Scientist: The target is a bacterial DUF3820 family protein: MQQPNPEILKELVIAQMPFGKYKGRILCDLPAYYLEWFAAKGFPEGKLGMQLATLYEIKTNGLGEILEGLKKLR

The starting antibody Fv, with each chain numbered sequentially, is: VH: EVQLVQSGAEVKKPGASVKVSCKASGYTFKLYTIHWVRQAPGQGLEWIGGILPILGLTKYRRKFQGRVTMTADTSTSTVYMELSSLRSEDTAVYYCTRTNRKLEGLAFAYWGQGTLVTVSS VL: DVQVTQSPSSLSASVGDRVTITCRSSQSILYGDGKSYLSWYLHKPGKAPQLLIYGVSNRLSGVPDRFSGSGSGTDFTLTISSLQPEDFATYYCLQTTYQTRTFGQGTKVEIK

Here is the predicted structure of the unmutated complex.
């Protein structure tokens, strides 16, 4: 029923920011303050917004250990 | 109008398991982490862990690792916390809680009403 | 692991008293963005914990201004400038800078 969605997680460590100050940066490597700015302002619509909000939650709710592991395997 | 509504009180024997639910409303359920906090009689608040529903991604406090399992059902906007191999010291009120992104400081702003779990022989 | 210790564990006070509760972490909770992620909660029997102060010193909307928070690094303080009957409760600090969230052990404020 509830299972981890490994595809979303894998994409966070390989997908690139498509615009803005950090265009081309891998999403999981975006600075925390940049994600905080989106959290305050509002995340973009669509898939990118979902990815950024997911990263924000991972980094701010104590879930970041998983990203460290995935970065080593890419 | 974020609301977190928990399941009712439970009485269990040592060695059993308990599964407490937390039904969320008023926000995009899958994109926010739900945390669990408990308070045993005469004790302070204790963080147990949390789950991010979109990923099913969990983090547990070390002392609960191996005994706690958190799951999420996005179709019902409900998070579950299951604690196994119950001991008398697991008697506590269990709360689900969530942060408010509008508040700096990552503070727990929204709380469920609490679920009393009593473990007695 | 970051340990968080509150002082005192309990205190007795009268309505109108100034109450000070301290929270000390075993290491700095200042994050790389220049912010410290420390919050204060009020907890009464039979009720869910209630957020009072977030980000060290910010009062949640609706919290009376007799509650104030301060501190930096490892040392933080909650002050109640003039204790009211509804303020008799147990108070907790929480750090969320690190992945493991850590509450202080609590300070019970009792009527004298």
């Amino acid at each position: 029923m509830q299972q981890p969605n490994p595809e979303i997680l894998k994409e966070l460590v390989i997908a690139q920011m498509p615009f803005g100050k950090y265009k081309g940066r891998i999403l999981c490597d975006l600075p925390a303050y940049y994600l905080e700015w989106f959290a305050a302002k509002g995340f973009p619509e669509g898939k990118l917004g979902m990815q950024l909000a997911t990263l924000y939650e991972i980094k701010t709710n104590g879930l970041g250990e998983i990203l460290e592991g995935l970065k080593k395997l890419r | 109008e974020v609301q977190l509504v928990q399941s009712g009180a439970e009485v269990k024997k040592p060695g059993a398991s308990v599964k407490v639910s937390c039904k969320a409303s008023g926000y995009t359920f899958k994109l926010y982490t739900i945390h669990w906090v408990r308070q045993a009689p005469g004790q302070g608040l204790e963080w147990i862990g949390g789950i991010l529903p979109i990923l099913g991604l969990t983090k547990y406090r070390r002392k609960f690792q191996g005994r706690v399992t958190m799951t999420a059902d996005t179709s019902t906007s409900t998070v579950y916390m299951e604690l196994s191999s119950l001991r008398s010291e697991d008697t506590a009120v269990y709360y689900c809680t969530r942060t408010n992104r509008k508040l700096e400081g990552l503070a727990f702003a929204y709380w469920g009403q609490g679920t009393l779990v009593t473990v007695s022989s | 692991d970051v340990q968080v210790t509150q002082s005192p564990s309990s205190l007795s006070a009268s309505v109108g008293d100034r109450v000070t509760i301290t929270c000390r972490s075993s290491q700095s909770i200042l994050y790389g963005d220049g912010k410290s992620y420390l919050s204060w909660y009020l907890h009464k029997p039979g009720k869910a914990p209630q957020l009072l102060i977030y980000g060290v010193s910010n009062r949640l909307s609706g919290v009376p201004d007799r509650f104030s928070g301060s501190g930096s690094g490892t040392d933080f303080t909650l002050t109640i400038s003039s204790l009211q009957p509804e303020d008799f409760a147990t108070y907790y600090c929480l750090q969320t800078t690190y992945q493991t969230r850590t509450f202080g052990q609590g300070t019970k404020v009792e009527i004298k």

Colleague: All structures and effects on binding here are computed rather than measured, reflecting how a structure prediction model rates the interface.

Scientist: With H: and L: marking the binder's heavy and light chains, and target residues unprefixed, what does L:S36T do?

Colleague: L:S36, in CDR-L1, has no lasting contact with the target. The substitution is computed to be favorable, so this variant becomes the current lead. Threonine makes no lasting contact either, which leaves the gain unexplained.

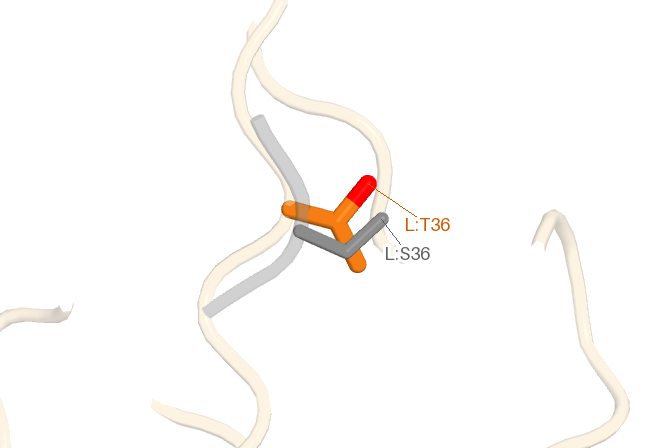
L:S36T is shown with the old side chain gray and the new one orange; target residues, blue in close-ups, are too distant to appear. Only one of the repeated predictions is pictured each time, with dashes for its possible hydrogen bonds; only those that persist from model to model count as bonds in the text.

Scientist: What about H:A107L?

Colleague: This CDR-H3 alanine does not engage the target. Leucine is predicted to diminish binding and is not kept. It adds no contact, while H:H35 loses its packing against N61, H:R101 leaves A39, and L:Y37 loses its hydrogen bond to E36. The extra bulk may displace neighboring loops.

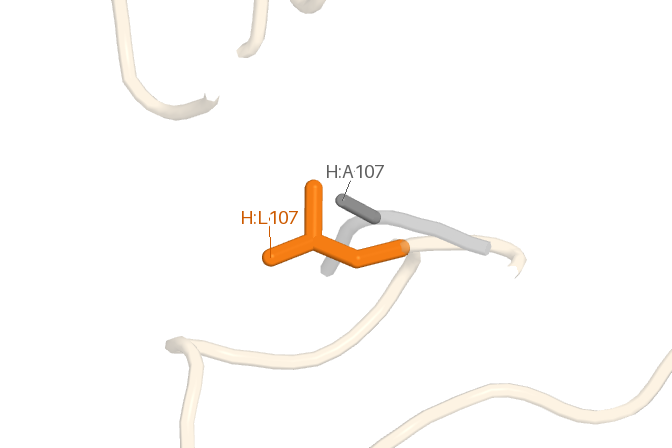
H:A107L is shown, with no target residue near enough to draw.

Scientist: And H:R101H, in the same loop?

Colleague: The arginine lies against A39, Y56 and E57, forming a salt bridge with E57. The modelled interaction gets much weaker. Histidine still touches Y56 and E57 and hydrogen-bonds to both, but the salt bridge and the A39 contact disappear. A shorter, mostly neutral side chain is probably a poor partner for the glutamate.

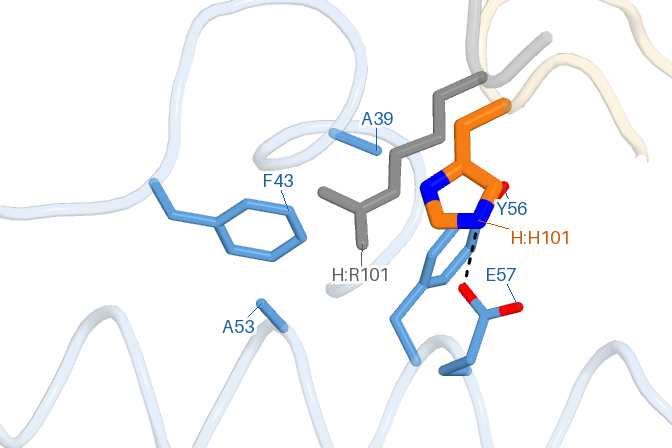
H:R101H is shown with target residues A39, F43, A53, Y56 and E57.

Scientist: The light chain has an arginine at that number too. How does L:R101G fare?

Colleague: From CDR-L3, L:R101 hydrogen-bonds to the T60 backbone and rests against N61. Removing it brings a large predicted loss. Glycine reaches neither residue, H:L106 moves from T60 to N61, and H:H35 stops packing against N61. The arginine seems to help position this end of the target helix.

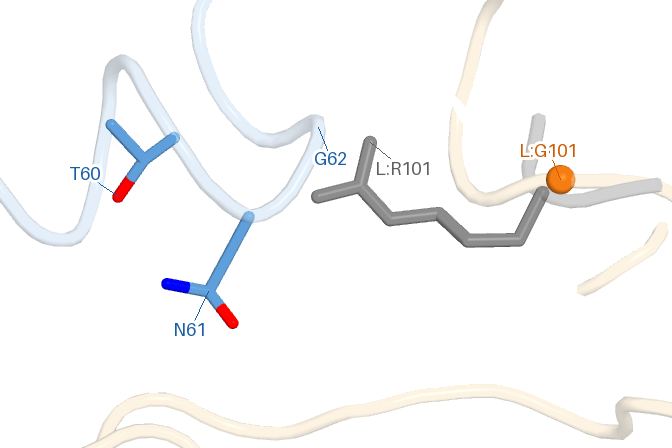
L:R101G is shown with target residues T60, N61 and G62.

Scientist: What happens with H:T99Y+H:R101K?

Colleague: In CDR-H3, H:T99 only grazes N61, while H:R101 contacts A39 and Y56 and pairs with E57. Predicted affinity is far lower. The variant cannot be placed reliably on the target, so its contacts are unknown. Tyrosine might crowd the site, or lysine might lack arginine's reach, but their effects cannot be separated.

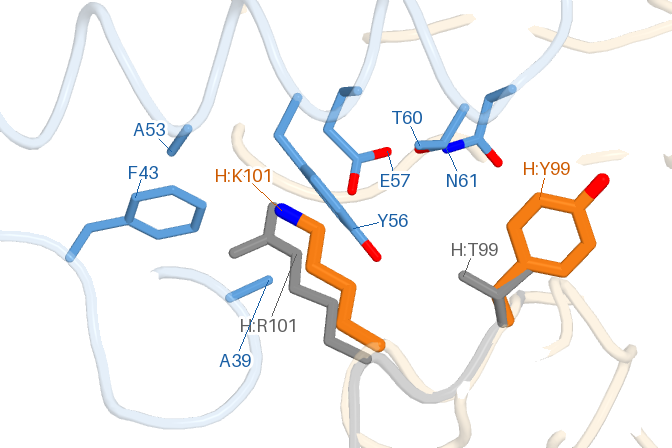
H:T99Y+H:R101K is overlaid on the earlier design's pose, near target residues including A39, Y56, E57 and N61.

Scientist: What does L:R101I give?

Colleague: It replaces the arginine that holds the T60 backbone and touches N61, and is computed to be unfavorable. Isoleucine just brushes N61 and G62. L:Y98 picks up K59 and G64, but H:L106 again leaves T60, and the salt bridge from L:K35 to E36 goes. A hydrocarbon side chain cannot donate the hydrogen bond to T60, which likely contributes.

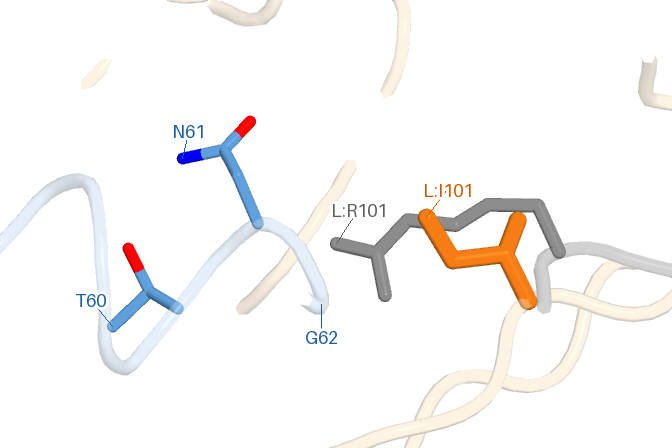
L:R101I appears beside target residues T60, N61 and G62.

Scientist: And tyrosine there, L:R101Y?

Colleague: The same contacts with T60 and N61 are at stake. This is also a predicted loss, so arginine stays. Tyrosine hydrogen-bonds to the G62 backbone instead, and L:Y37 lets go of E36. Glycine, isoleucine and tyrosine all forfeit the T60 hydrogen bond and shift H:L106 to N61, suggesting that the hold on T60 matters.

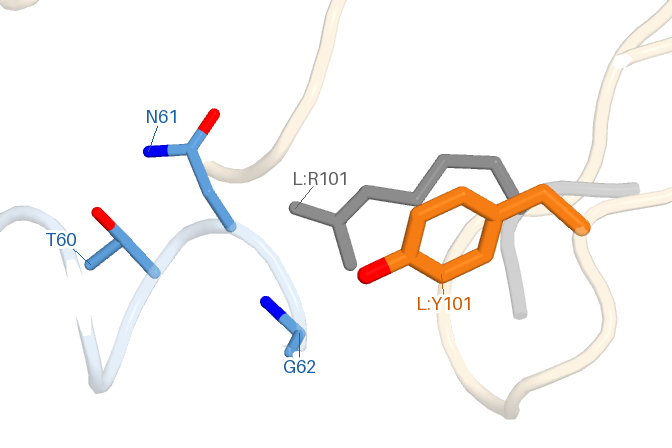
L:R101Y is drawn with target residues T60, N61 and G62.

Scientist: In CDR-H2, how does H:L55T+H:L57E turn out?

Colleague: H:L55 nestles among I8, L9, T54 and I58, with a backbone hydrogen bond to N5, and H:L57 covers P4, I58, L63 and I66. The pair is predicted to diminish binding sharply, and no dependable arrangement of the complex emerges. Polar and charged groups probably suit this largely hydrophobic patch badly, though neither substitution can be singled out.

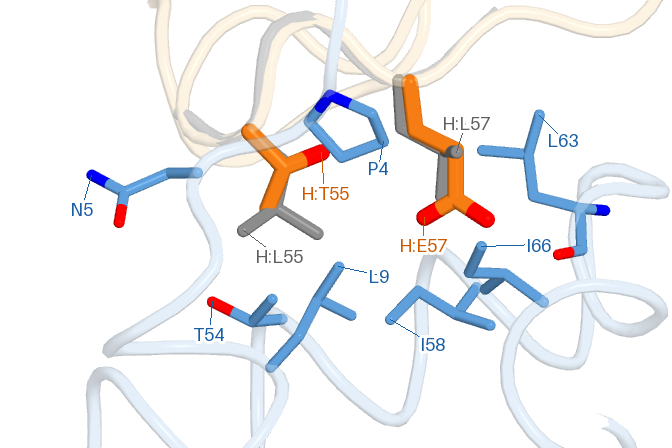
H:L55T+H:L57E is overlaid on the earlier design's pose, with target residues P4, N5, L9, T54, I58, L63 and I66.

Scientist: What about L:Y31D+L:T96S?

Colleague: L:Y31, in CDR-L1, skims A32 and K59, and L:T96, in CDR-L3, has no regular target partner. The modelled interaction gets stronger, and both substitutions join L:S36T in the current lead. Serine stays out of contact, and aspartate sits near the like-charged E36, which should not help. Elsewhere, H:T33 and L:R101 gain hydrogen bonds to N61 and H:L31 meets M50, although H:K59 loses its salt bridge to E65. The benefit may be indirect and cannot be assigned to either substitution.

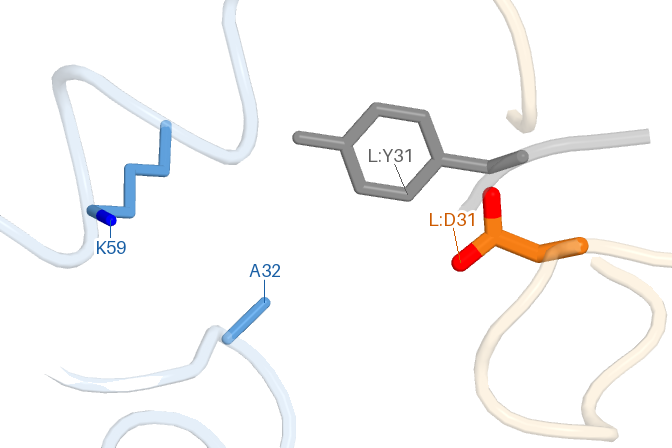
L:Y31D is shown with target residues A32 and K59.

Scientist: How does H:I54Y compare with that lead?

Colleague: This CDR-H2 isoleucine sits against I8 and M50. Predicted affinity is lower with tyrosine. The ring touches the same residues, but nearby H:L57 loses I66, so the larger side chain may nudge the loop out of place.

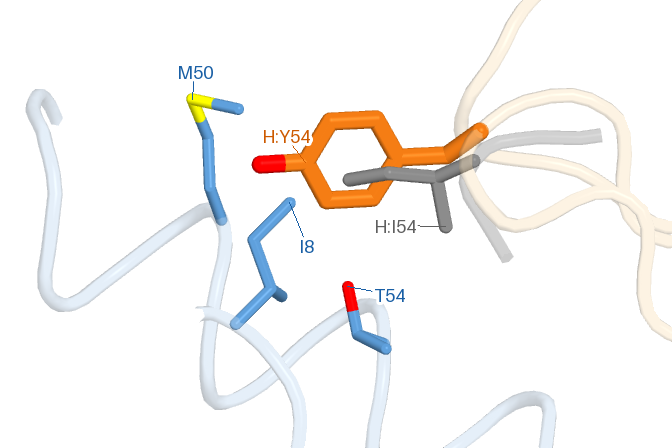
H:I54Y is shown with target residues I8, M50 and T54.

Scientist: And H:L31R, in CDR-H1?

Colleague: The leucine contacts M50 and A53. Arginine is computed to be unfavorable. It forms a salt bridge with E57 and a backbone hydrogen bond to N61, but the binder shifts on the target, and H:T33 loses its hydrogen bonds to those same residues. The new charge pair apparently costs a more useful polar network.

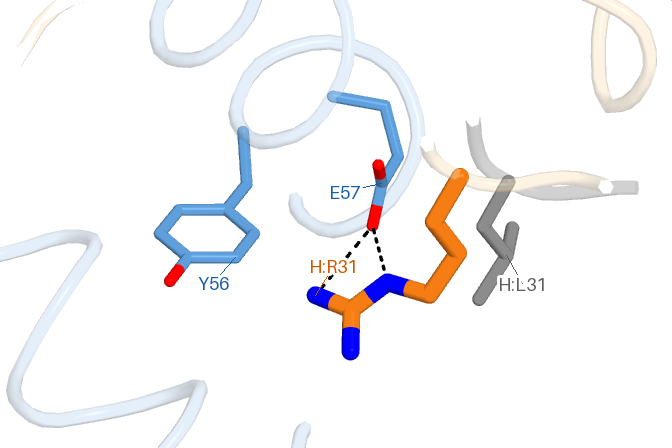
H:L31R is shown with target residues Y56 and E57, the old binder overlaid on the new pose.

Scientist: What does H:L55M do?

Colleague: In the current lead, H:L55 fits against I8, L9 and T54. Methionine gives a large predicted loss. It keeps those partners, while H:I54 loses I8. The contacts hardly account for so large an effect, though leucine's branched shape may fit better than a flexible chain.

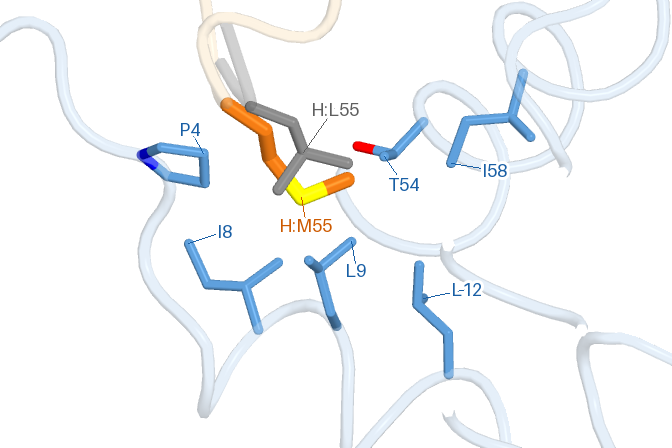
H:L55M is shown with target residues P4, I8, L9, L12, T54 and I58.

Scientist: And H:L55D?

Colleague: That changes the same leucine beside I8, L9 and T54. The modelled interaction gets far weaker, and the binder's placement becomes uncertain. Burying a carboxylate among hydrophobic residues is probably costly. Together with methionine, this suggests that both shape and nonpolar character count here.

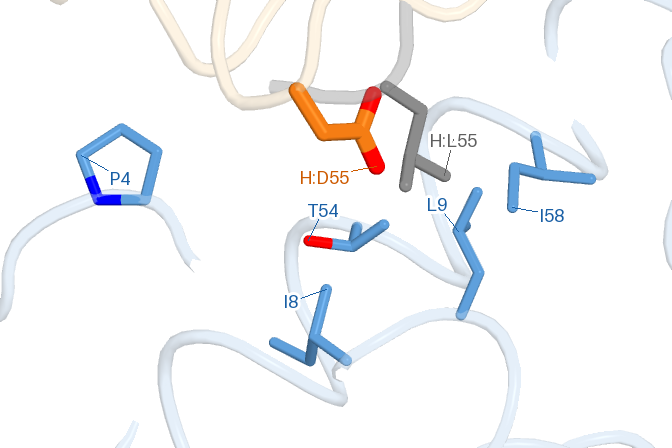
H:L55D appears with target residues P4, I8, L9, T54 and I58.

Scientist: Back in CDR-H3, how does H:L106I fare?

Colleague: H:L106 leans on T60. Its isomer is predicted to diminish binding greatly. Isoleucine still touches T60, but H:L31 loses M50 and A53, and H:T33 loses its hydrogen bond to N61, despite some new contacts elsewhere. Branching closer to the backbone may alter how the heavy chain sits.

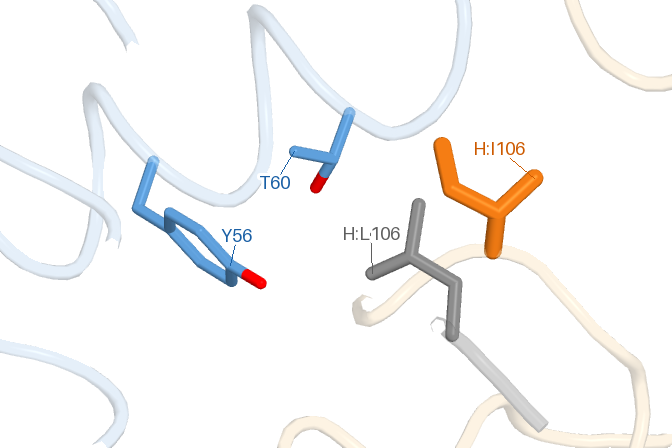
H:L106I is shown with target residues Y56 and T60.

Scientist: What about H:Y32L+H:L106M?

Colleague: H:Y32, in CDR-H1, makes glancing contact with E57, and H:L106 again starts against T60. The combination is computed to be strongly unfavorable. The new leucine packs against E57 and methionine retains T60, yet H:L31 and H:T33 lose the same contacts as with H:L106I. That resemblance suggests sensitivity to shape at H:106, although H:Y32L may contribute.

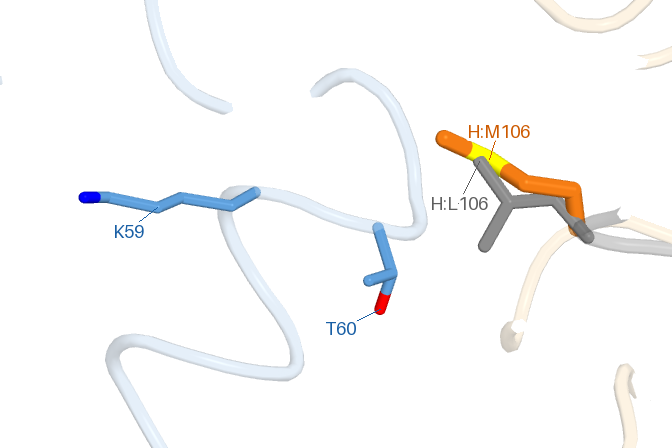
H:L106M is shown with target residues K59 and T60, the old binder overlaid on the new pose.

Scientist: What happens with H:K102Y?

Colleague: This CDR-H3 lysine only brushes A40. Predicted affinity is much lower, and the complex is too uncertain to read contacts from. So light a contact does not explain the result. Perhaps the ring disturbs the loop, or the positive charge is useful near E36.

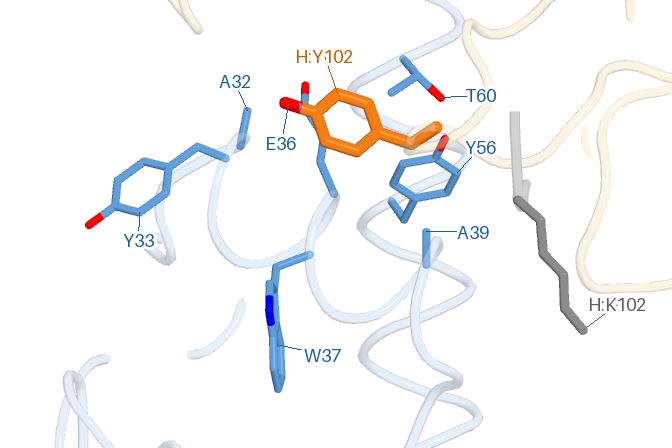
H:K102Y is overlaid on the earlier design's pose, near target residues including Y33, E36, W37 and A39.

Scientist: And L:T97D?

Colleague: L:T97, in CDR-L3, has no persistent target contact. Aspartate is predicted to boost binding and is carried into the current lead. It only grazes T60, but its neighbor L:Y98 gains packing against A32 and a hydrogen bond to E36. L:D31 and L:D33 are no longer close to the like-charged E36, and framework residue H:T74 meets Q2. The gain plausibly comes from resettling the light-chain loops.

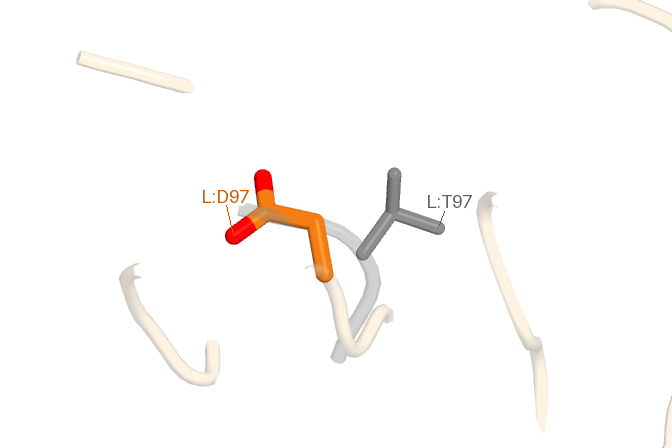
L:T97D is shown, with no target residue close enough to draw.

Scientist: How does H:R101F turn out?

Colleague: The arginine now lies along A39, F43 and Y56 and still pairs with E57. Phenylalanine brings a large predicted loss and is not kept. It preserves that packing but cannot form the salt bridge, and L:Y98 loses packing against E36 and a backbone hydrogen bond with N61. As with histidine, the missing charge pair is the likely cause.

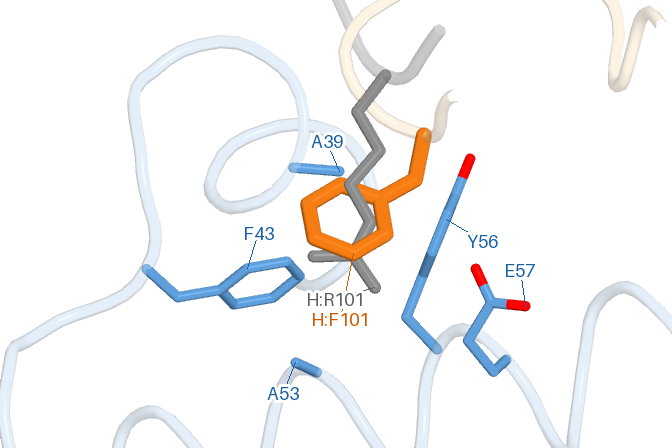
H:R101F is shown with target residues A39, F43, A53, Y56 and E57.

Scientist: Which design comes out best overall?

Colleague: The one carrying L:Y31D+L:S36T+L:T96S+L:T97D. Its predicted affinity is far higher than the starting design's, and its interface is modelled with confidence. Its sequence is: VH: EVQLVQSGAEVKKPGASVKVSCKASGYTFKLYTIHWVRQAPGQGLEWIGGILPILGLTKYRRKFQGRVTMTADTSTSTVYMELSSLRSEDTAVYYCTRTNRKLEGLAFAYWGQGTLVTVSS VL: DVQVTQSPSSLSASVGDRVTITCRSSQSILDGDGKTYLSWYLHKPGKAPQLLIYGVSNRLSGVPDRFSGSGSGTDFTLTISSLQPEDFATYYCLQSDYQTRTFGQGTKVEIK

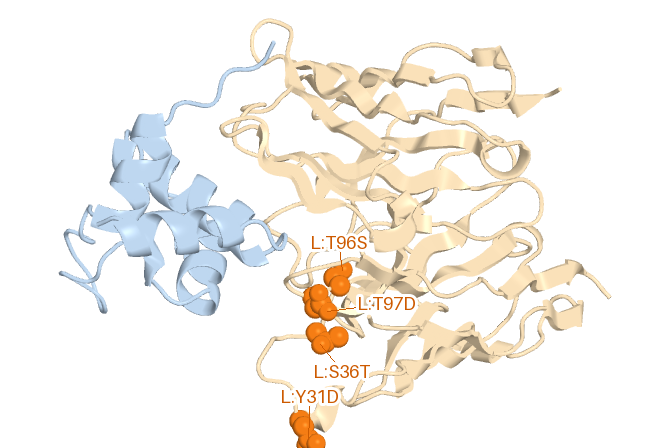
The whole final complex is shown with the target pale blue, the binder pale orange and the side chains that differ from the start as orange spheres.

Scientist: So what does this target want from a binder?

Colleague: The predictions favor branched aliphatic side chains on the hydrophobic surface around I8, L9, M50, I58, L63 and I66, supplied by H:L31, H:L52, H:I54, H:L55 and H:L57. Shape seems to matter, since even methionine at H:55, or isoleucine at H:106 against T60, fares much worse than leucine.

They also favor specific polar partners. Arginine at H:101 combines packing with a salt bridge to E57, and arginine at L:101 hydrogen-bonds to the T60 backbone and N61. H:T33 bonds to E57 and N61, H:H35 to N61, and L:K35, L:Y37 and L:Y98 engage E36.

The predicted gains come from light-chain positions with little direct contact, apparently by helping other residues engage. The changes to avoid are removing either arginine, putting charge on the hydrophobic surface, reshaping H:L55 or H:L106, and adding bulk at H:54, H:102 or H:107.